The target is a DinB superfamily protein from Salinimicrobium.

Target sequence: MKEKVLEAQLEEMRGYIQHKAKLNTKVSSAPVGWHLAHNLKVIHSILDGLENSDPDQYRRSFSWKKQLVYLTGKIPRGKARAPKRVIPEDNISEGELREQINSAKTGVNCIVNQSEKSYFEHPFFGHIKRDETAKFLVIHTEHHLKIIRDILK

Starting minibinder sequence: NFSAEDIALLKRMMDELEERFGPEYFFPPGMSDDGPPQEPLTPEQRAELKAAVAEWKATFFEILRRAQ

Co-folded model of the target and the binder:
């Protein structure tokens, strides 16, 4: 079940909070903490999108990018290009990260309570319905977990 | 219904495009989901990307057609 996978992913993220300052510019121009905070921001934004959508306004559309991502489970990775160092600032505390992980777990478990045609809008995929959301979150979270794992190698 | 072989092919093609061009085959120039904006491709690299993406999309849409 996608929800169980996502819960395990969120617990893995919790385990990386102690490493939030770690950086490996061969892998990413952003430290572990940025990836944690960014993924949580995306999760909470999507949950808010579902809650605030008008299900009567849902429109199916074709997106080759959506098909590619949902079929492969892959989101293309970006890397910092040398020669300049760009380190994004991330002042989010360990405590705030823990709180956001806890609230993400609660919010994900509440997705089923939304209308069937509740949706969030993705810039490249268009409207993503309630029942498509957990898979997107698994794919997106795994994308950042792969990067974090590579940073910490 | 997508075969494991077709999915593996798509993953390989994504890896090849990513290796050659970074994420710009998917994201707008200088963008990614992984951190700050990246240095954009040169005009020559962008032309090569456009041609490679067109060839890739032809293969991808054929895979989609067969799965229908």
């Amino acid at each position: 079940m996608k929800e169980k996978v996502l819960e395990a992913q969120l617990e893995e993220m919790r385990g990386y909070i102690q490493h939030k300052a770690k950086l490996n510019t061969k892998v990413s121009s952003a430290p572990v903490g940025w990836h944690l905070a960014h993924n949580l921001k995306v999760i909470h934004s999507i949950l808010d999108g579902l809650e605030n959508s008008d299900p009567d306004q849902y429109r199916r559309s074709f997106s080759w990018k959506k098909q590619l991502v949902y079929l492969t489970g892959k989101i293309p990775r970006g890397k910092a290009r040398a020669p300049k160092r760009v380190i994004p600032e991330d002042n989010i505390s360990e405590g705030e990260l823990r709180e956001q992980i806890n609230s993400a777990k609660t919010g994900v478990n509440c997705i089923v309570n939304q209308s069937e045609k509740s949706y969030f809008e993705h810039p490249f995929f268009g409207h993503i319905k309630r029942d498509e959301t957990a898979k997107f979150l698994v794919i997106h979270t795994e994308h950042h977990l792969k990067i974090i794992r590579d940073i910490l190698k | 219904n997508f075969s494991a072989e077709d999915i593996a092919l798509l993953k390989r093609m994504m890896d090849e495009l990513e290796e050659r061009f970074g994420p710009e085959y998917f994201f707008p120039p200088g963008m990614s989901d992984d951190g700050p904006p990246q240095e954009p491709l040169t005009p020559e690299q962008r032309a090569e990307l456009k041609a490679a993406v067109a060839e890739w999309k032809a293969t991808f849409f054929e895979i989609l057609r067969r799965a229908q």

All structures and changes in binding described here are computed predictions, not measurements.

Is M14Q/P36K/K57M harmful or helpful to the binder? Harmful, the prediction suggests. In the first helix, Q14 hydrogen-bonds to target T72 and K74 but gives up methionine's contact with target P76. In the loop, K36 loses proline's packing against target S29 and P88, while M57 in the third helix keeps target W64 and adds F62. The binder shifts, and the new contacts apparently fail to repay the lost packing. The starting design remains the incumbent.

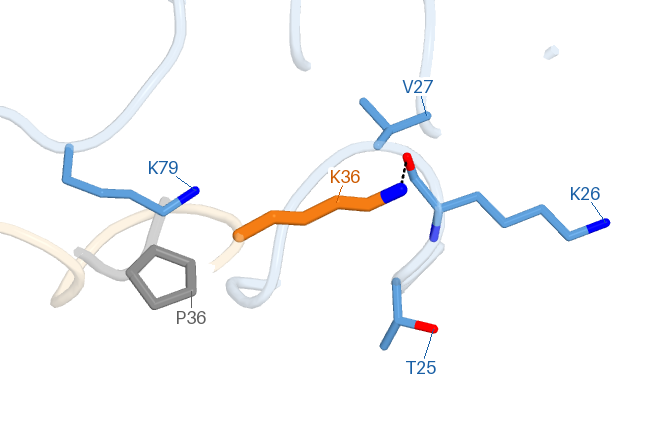
P36K near target T25, K26, V27 and K79, with the old binder laid onto the new pose, the old side chain gray, the new one orange and target residues blue. Throughout, dashed lines are the polar contacts of just the one model drawn; the text goes by what most predictions agree on, which may be fewer bonds.

Weaker or stronger: the binder with F26L/M31Y/P36A? Stronger, as modelled. L26, in the second helix, keeps the backbone hydrogen bond to target K65 and still rests against K65 and P76, though it no longer reaches V69 or F125. In the loop, Y31 finds target F124 where methionine had no lasting partner, and A36 only grazes target S29. The contacts do not single out a cause, and all three mutations pass into the new incumbent.

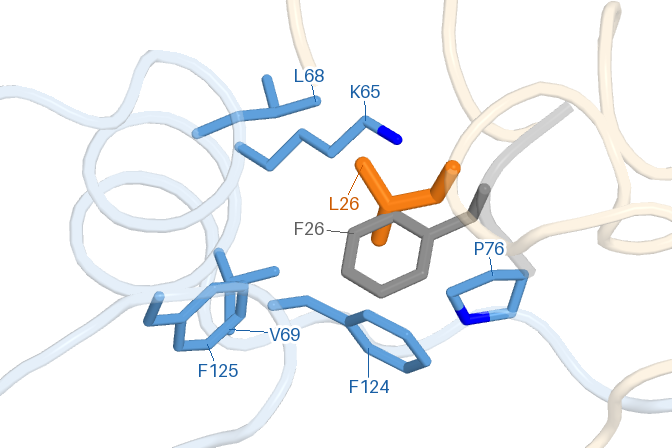
F26L with target K65, L68, V69, P76, F124 and F125.

If P28G/W56L went into the binder, would the complex be more or less stable? More stable, by prediction. L56 in the third helix meets target W64 and L68 just as tryptophan did, so a smaller hydrophobic side chain seems sufficient. Loop positions 28 and 31 both let go of target F124, while binder L10 gains target L68 and binder F27 gains target F125. A more flexible loop or a less bulky helix face may let the binder settle better. Both mutations join the incumbent.

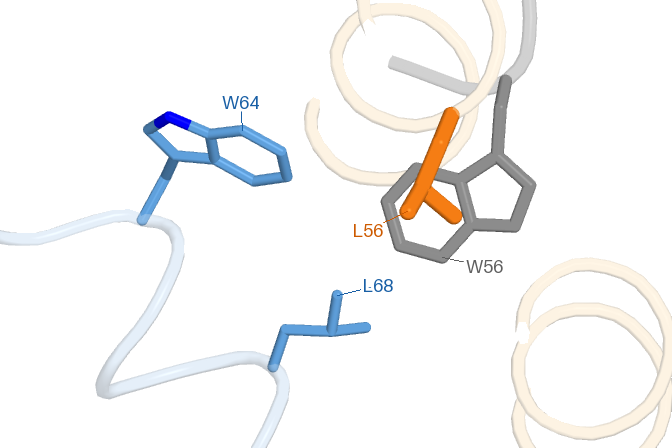
W56L beside target W64 and L68.

If the D34S/K57G/F60H variant were made, would it lose grip on the target? Yes, its predicted grip loosens. Binder S34 still hydrogen-bonds to target S29 but loses aspartate's bond to that residue's backbone. G57 all but leaves target W64, whereas H60 keeps phenylalanine's neighbors and adds a hydrogen bond to target Q67. Glycine removes a packing surface and tends to destabilize helices, which may contribute.

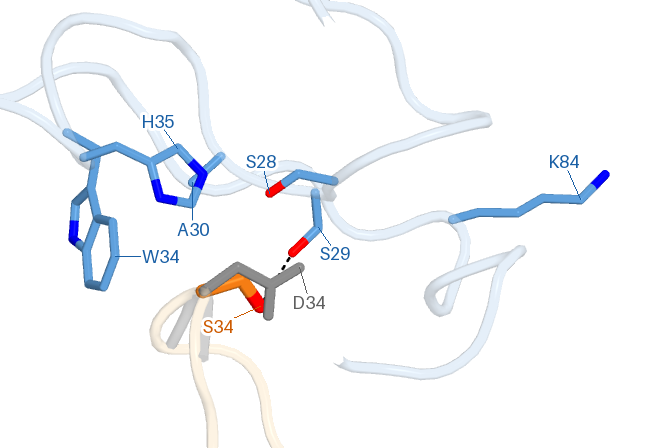
D34S with target S28, S29, A30, W34, H35 and K84.

Is E19D/G22E/L26E harmful or helpful? Very harmful, to judge by the prediction. Binder D19 loses the backbone hydrogen bond to target K79, although E22 now lies against that lysine. E26 retains its backbone bond to target K65 but none of leucine's packing with K65 and P76, and the binder moves. A carboxylate probably suits this largely nonpolar spot poorly.

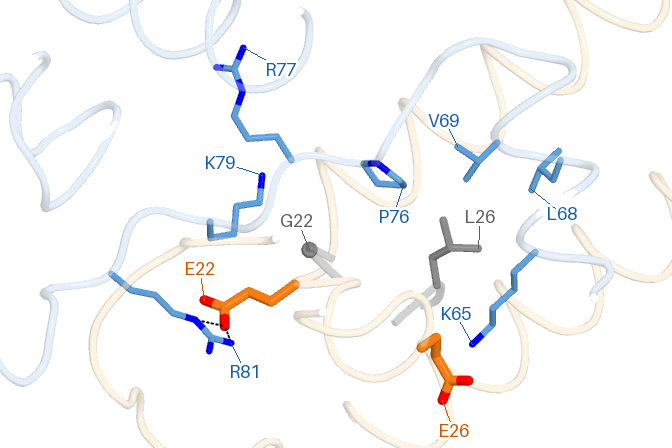
L26E and G22E with target K65, L68, V69, P76, R77, K79 and R81.

Weaker or stronger: the binder with E18K/E19Y? Weaker, as computed. In the incumbent's first helix, E18 lies against target P76 and R77, and the backbone of E19 bonds to target K79. Their replacements make only glancing contact. Removing two acids and adding a lysine plausibly works against this positively charged stretch of the target.

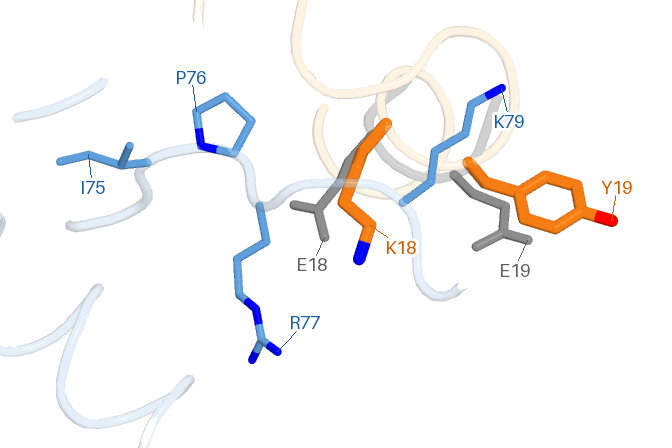
E18K and E19Y beside target I75, P76, R77 and K79.

With E18L/E19D in the binder, would the complex be more or less stable? Much less stable, the prediction says. L18 holds on to target P76 but not R77, and D19 again loses the bond to target K79. Aspartate preserves the charge at position 19, so the cost may lie in its shorter reach, in the missing acid at 18, or in both.

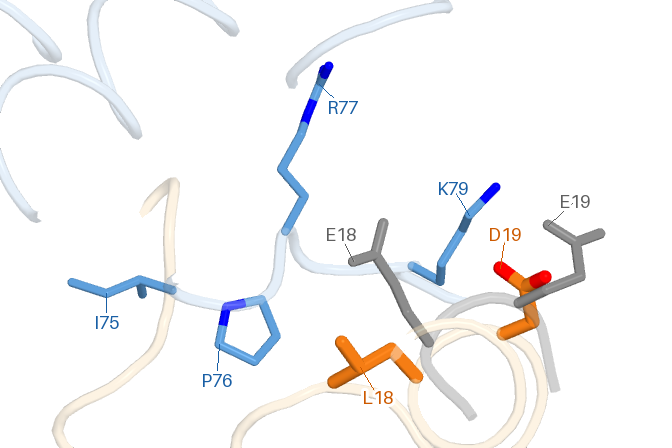
E18L and E19D beside target I75, P76, R77 and K79.

Would the F2P/K11R/L26F variant lose grip on the target? Yes, its grip is expected to loosen. Near the binder's N-terminus, P2 touches target L71 as phenylalanine did. R11 in the first helix trades contact with target K74 for a hydrogen bond to the backbone of T72. The restored F26 regains target V69 and F125, but its neighbor F27 loses F125, so the two rings may compete for that surface.

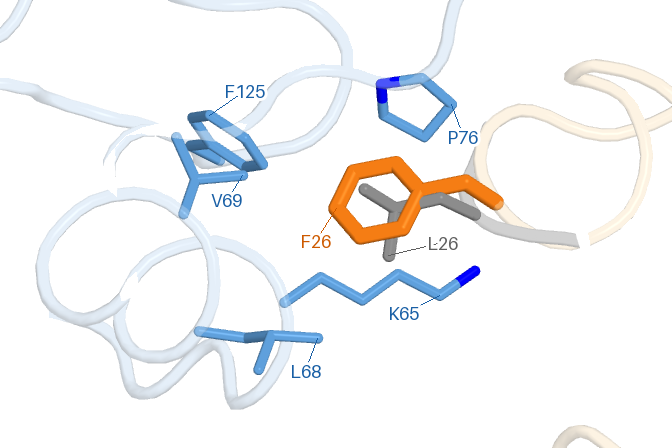
L26F with target K65, L68, V69, P76 and F125.

Is K11E/D15E harmful or helpful? Neither, apparently, as predicted binding stays about level. Binder E11 lies against target T72 and K74 just as lysine did, while E15 drops aspartate's salt bridge to K74. That bridge may be dispensable, or the new acid at 11 may compensate. The incumbent is kept.

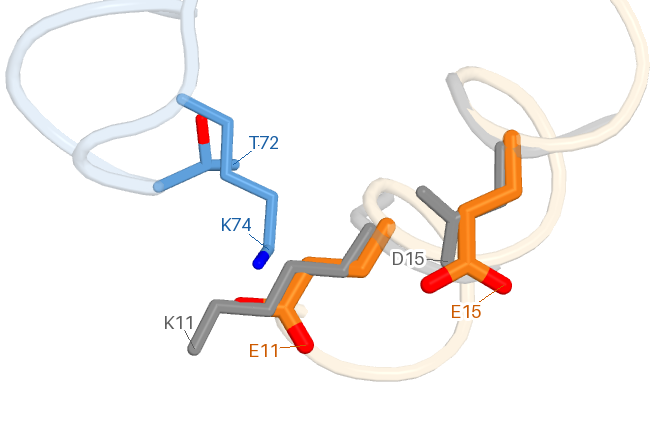
K11E and D15E facing target T72 and K74.

Weaker or stronger: the binder with F2P/L26F? Much weaker, by prediction. P2 still meets target L71, and F26 again takes up target V69 and F125 while binder F27 loses F125. Binder E19 also loses its bond to target K79, and binder P23 its contact with target P76. The larger ring may gain contacts at its neighbors' expense, though its effect cannot be separated from the proline's.

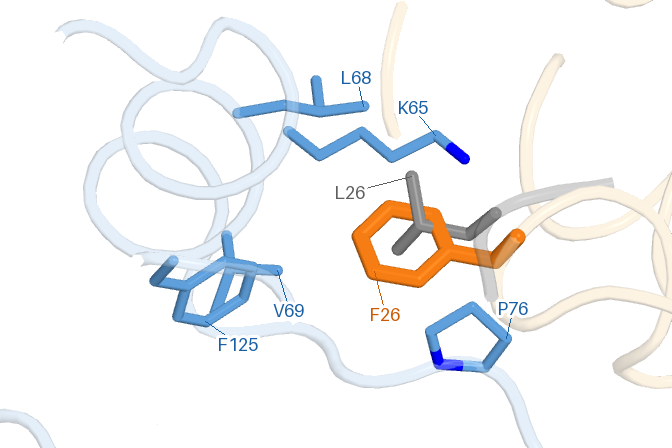
L26F among target K65, L68, V69, P76 and F125.

If I7V/A36N went into the binder, would the complex be more or less stable? About equally stable, as modelled. V7 preserves isoleucine's contact between the first helix and target L71. N36 settles against target S29 and I87, which alanine only brushed. The added loop contact brings no evident net benefit, and neither mutation is kept.

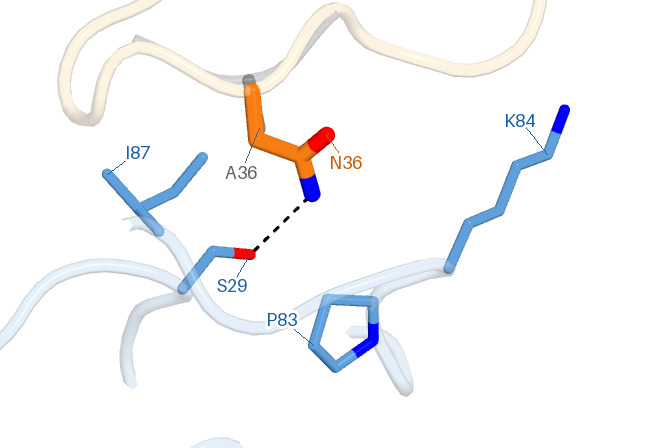
A36N with target S29, P83, K84 and I87.

If the R20K/E39T variant were made, would it lose grip? No, its computed grip is about the same. Binder R20 only skimmed target K79, and K20 has no steady partner. In the loop, T39 makes a backbone hydrogen bond to target R81, which glutamate hardly reached. Both positions seem peripheral, and the incumbent stands.

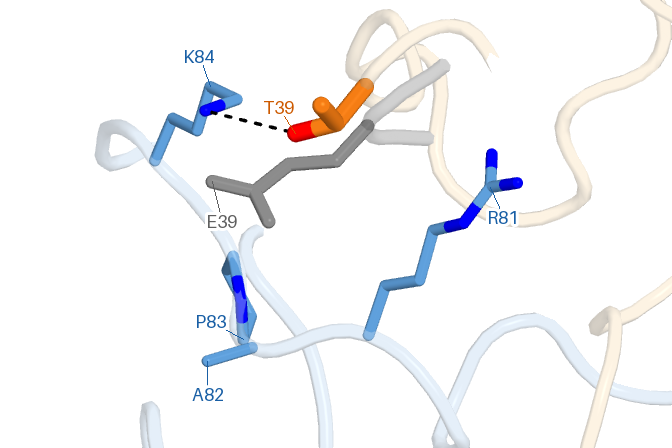
E39T beside target R81, A82, P83 and K84.

Is Y25W/A36P harmful or helpful? Severely harmful, according to the prediction. In the incumbent, Y25 of the second helix rests on target P76, and A36 lies loosely near target S29, K84 and I87. The variant cannot be placed reliably, so its contacts offer no explanation. Proline at 36 was compatible with the starting complex, which casts some suspicion on the bulkier tryptophan.

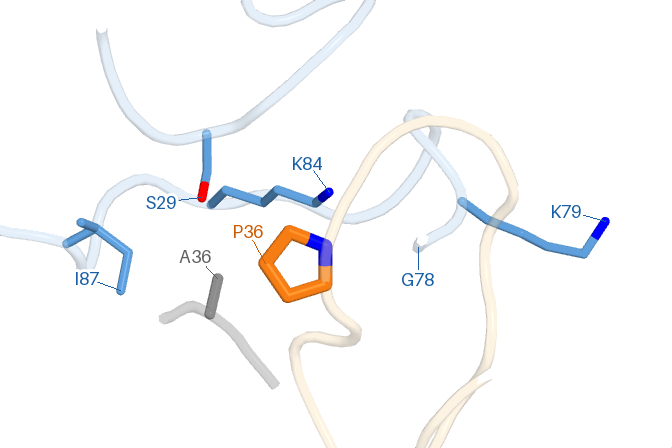
A36P near target S29, G78, K79, K84 and I87, with the variant laid onto the earlier design's pose.

Weaker or stronger: the binder with K11L/D33E/D34H? Weaker, in the modelled complex. L11 keeps lysine's contacts with target T72 and K74. In the loop, E33 preserves hydrogen bonds to target G78 and H143 but leans on H144 instead of R77 and H143. Binder H34 picks up target A30 and W34 while losing the bond to the backbone of S29. Binder E19 and Q38 lose their bonds to target K79, hinting that larger side chains disturb the loop's fit.

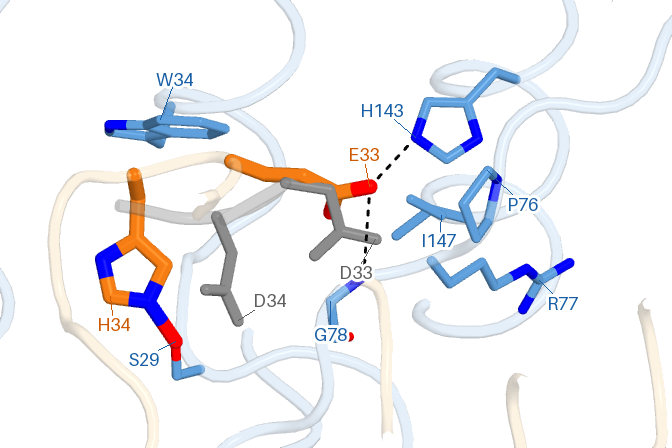
D33E and D34H with target S29, W34, P76, R77, G78, H143 and I147.

Would K11R/E18F/L56V make the complex more or less stable? Far less stable, as computed. R11 adds a hydrogen bond to the backbone of target T72, but F18, like leucine before it, keeps target P76 and loses R77. V56 scarcely reaches target W64 and L68, against which leucine fitted. Valine may be too short here, and the missing acid at 18 may add to the cost.

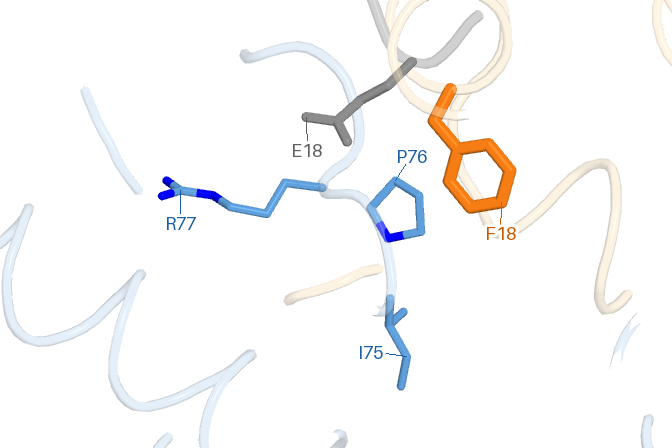
E18F beside target I75, P76 and R77.

Would the E19D/L26D/E39Q variant lose grip on the target? Yes, its predicted grip loosens greatly. None of the new residues makes a lasting contact, so the bonds from binder 19 to target K79 and from binder 26 to target K65 vanish, along with leucine's packing. The binder shifts, and its E18 and P23 leave target P76. This again suggests that an acid fits badly at 26, although E19D accompanies it both times.

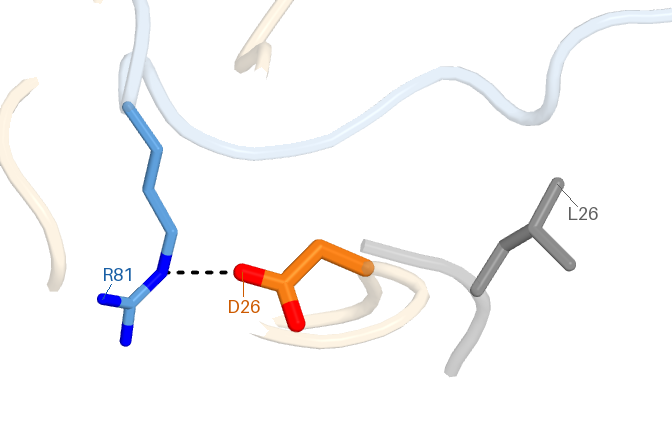
L26D and target R81, with the old binder laid onto the new pose.

Is K11R/L26F harmful or helpful? Very harmful, by prediction. The incumbent's K11 meets target T72 and K74, and its L26 meets target K65 and P76, but the variant's placement is too uncertain to say what replaces these contacts. Every return to F26 has fared worse, always alongside other mutations. Why this pair does less damage when F2P is also present is unexplained.

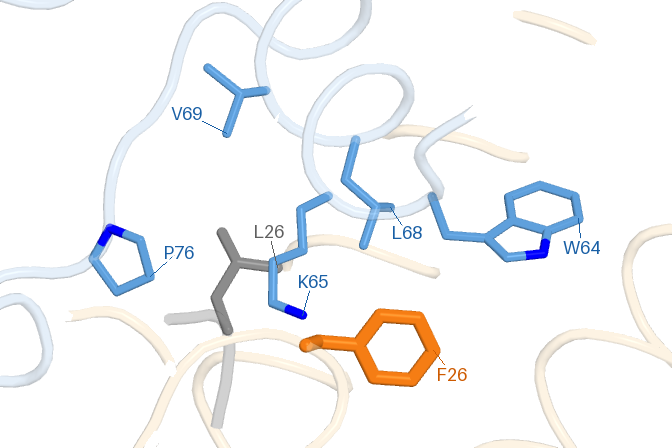
L26F with target W64, K65, L68, V69 and P76.

Weaker or stronger: the binder with L26V/D33N/D34Q? Far weaker, as modelled. V26 keeps the backbone bond to target K65 but loses leucine's packing. N33 exchanges aspartate's hydrogen bonds with target G78 and H143 for a backbone bond to A80, and Q34 no longer bonds to target S29. The binder shifts, perhaps because valine is too short, because the loop needs its acids, or both.

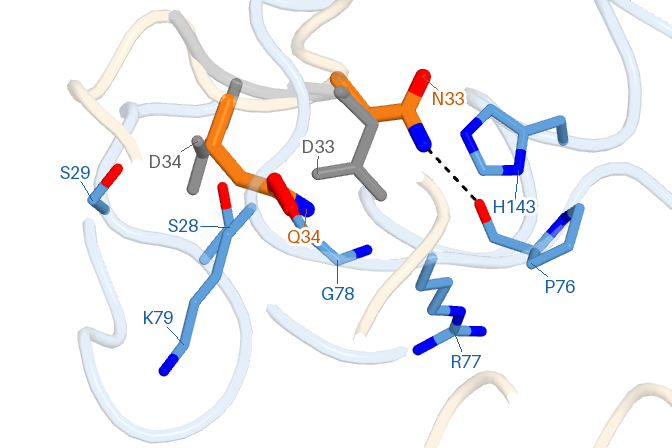
D33N and D34Q with target S28, S29, P76, R77, G78, K79 and H143.

If F2Y/Q38D went into the binder, would the complex be more or less stable? About equally stable, the prediction indicates. Y2 keeps phenylalanine's contact with target L71. In the loop, D38 gives up glutamine's packing against target G78 and its bond to the backbone of K79, so those contacts seem dispensable in this variant. The incumbent is unchanged.

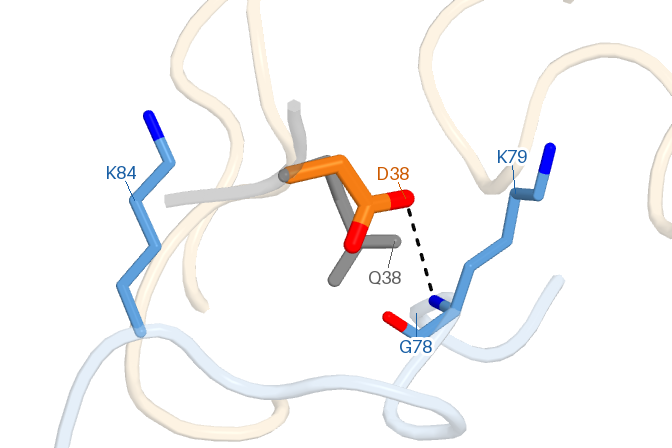
Q38D beside target G78, K79 and K84.

The best design overall carries F26L/P28G/M31Y/P36A/W56L and is predicted to bind far better than the start, with a confidently modelled interface.

Final sequence: NFSAEDIALLKRMMDELEERFGPEYLFGPGYSDDGAPQEPLTPEQRAELKAAVAELKATFFEILRRAQ

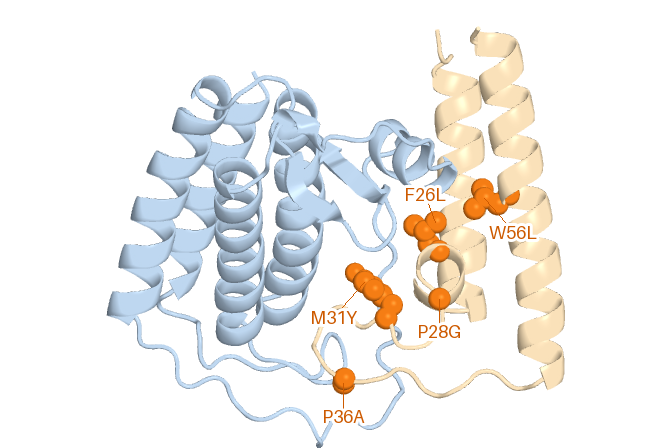
The whole final complex, with the target pale blue, the binder pale orange and the side chains that differ from the start as orange spheres.

What does this target want from a binder? The predictions favor nonpolar cover for the target helix bearing W64, L68 and L71, supplied by binder F2, I7, L10 and M14 and, from the third helix, V53, L56, the stem of K57, F60 and F61. Binder P23, Y25, L26 and F27 gather around target P76, with F27 also reaching target F124 and F125. Leucine is the favored size at both 26 and 56, where it replaces an aromatic residue in each improved variant.

Near the target's basic R77 to K79 loop, the predictions favor glutamates at binder 18 and 19. They also favor aspartates at 33 and 34, which hydrogen-bond to target G78, H143 and S29. Binder positions 7, 15, 20, 38 and 39 appear more forgiving, and 2, 11 and 36 accept some substitutions.

The predictions argue against acids or phenylalanine at binder 26, valine at 26 or 56, and replacing the acids at 18, 19, 33 and 34, even with similar residues. Tryptophan at 25 and glycine at 57 are also suspect. Because every variant combines mutations, these preferences for individual positions remain inferences.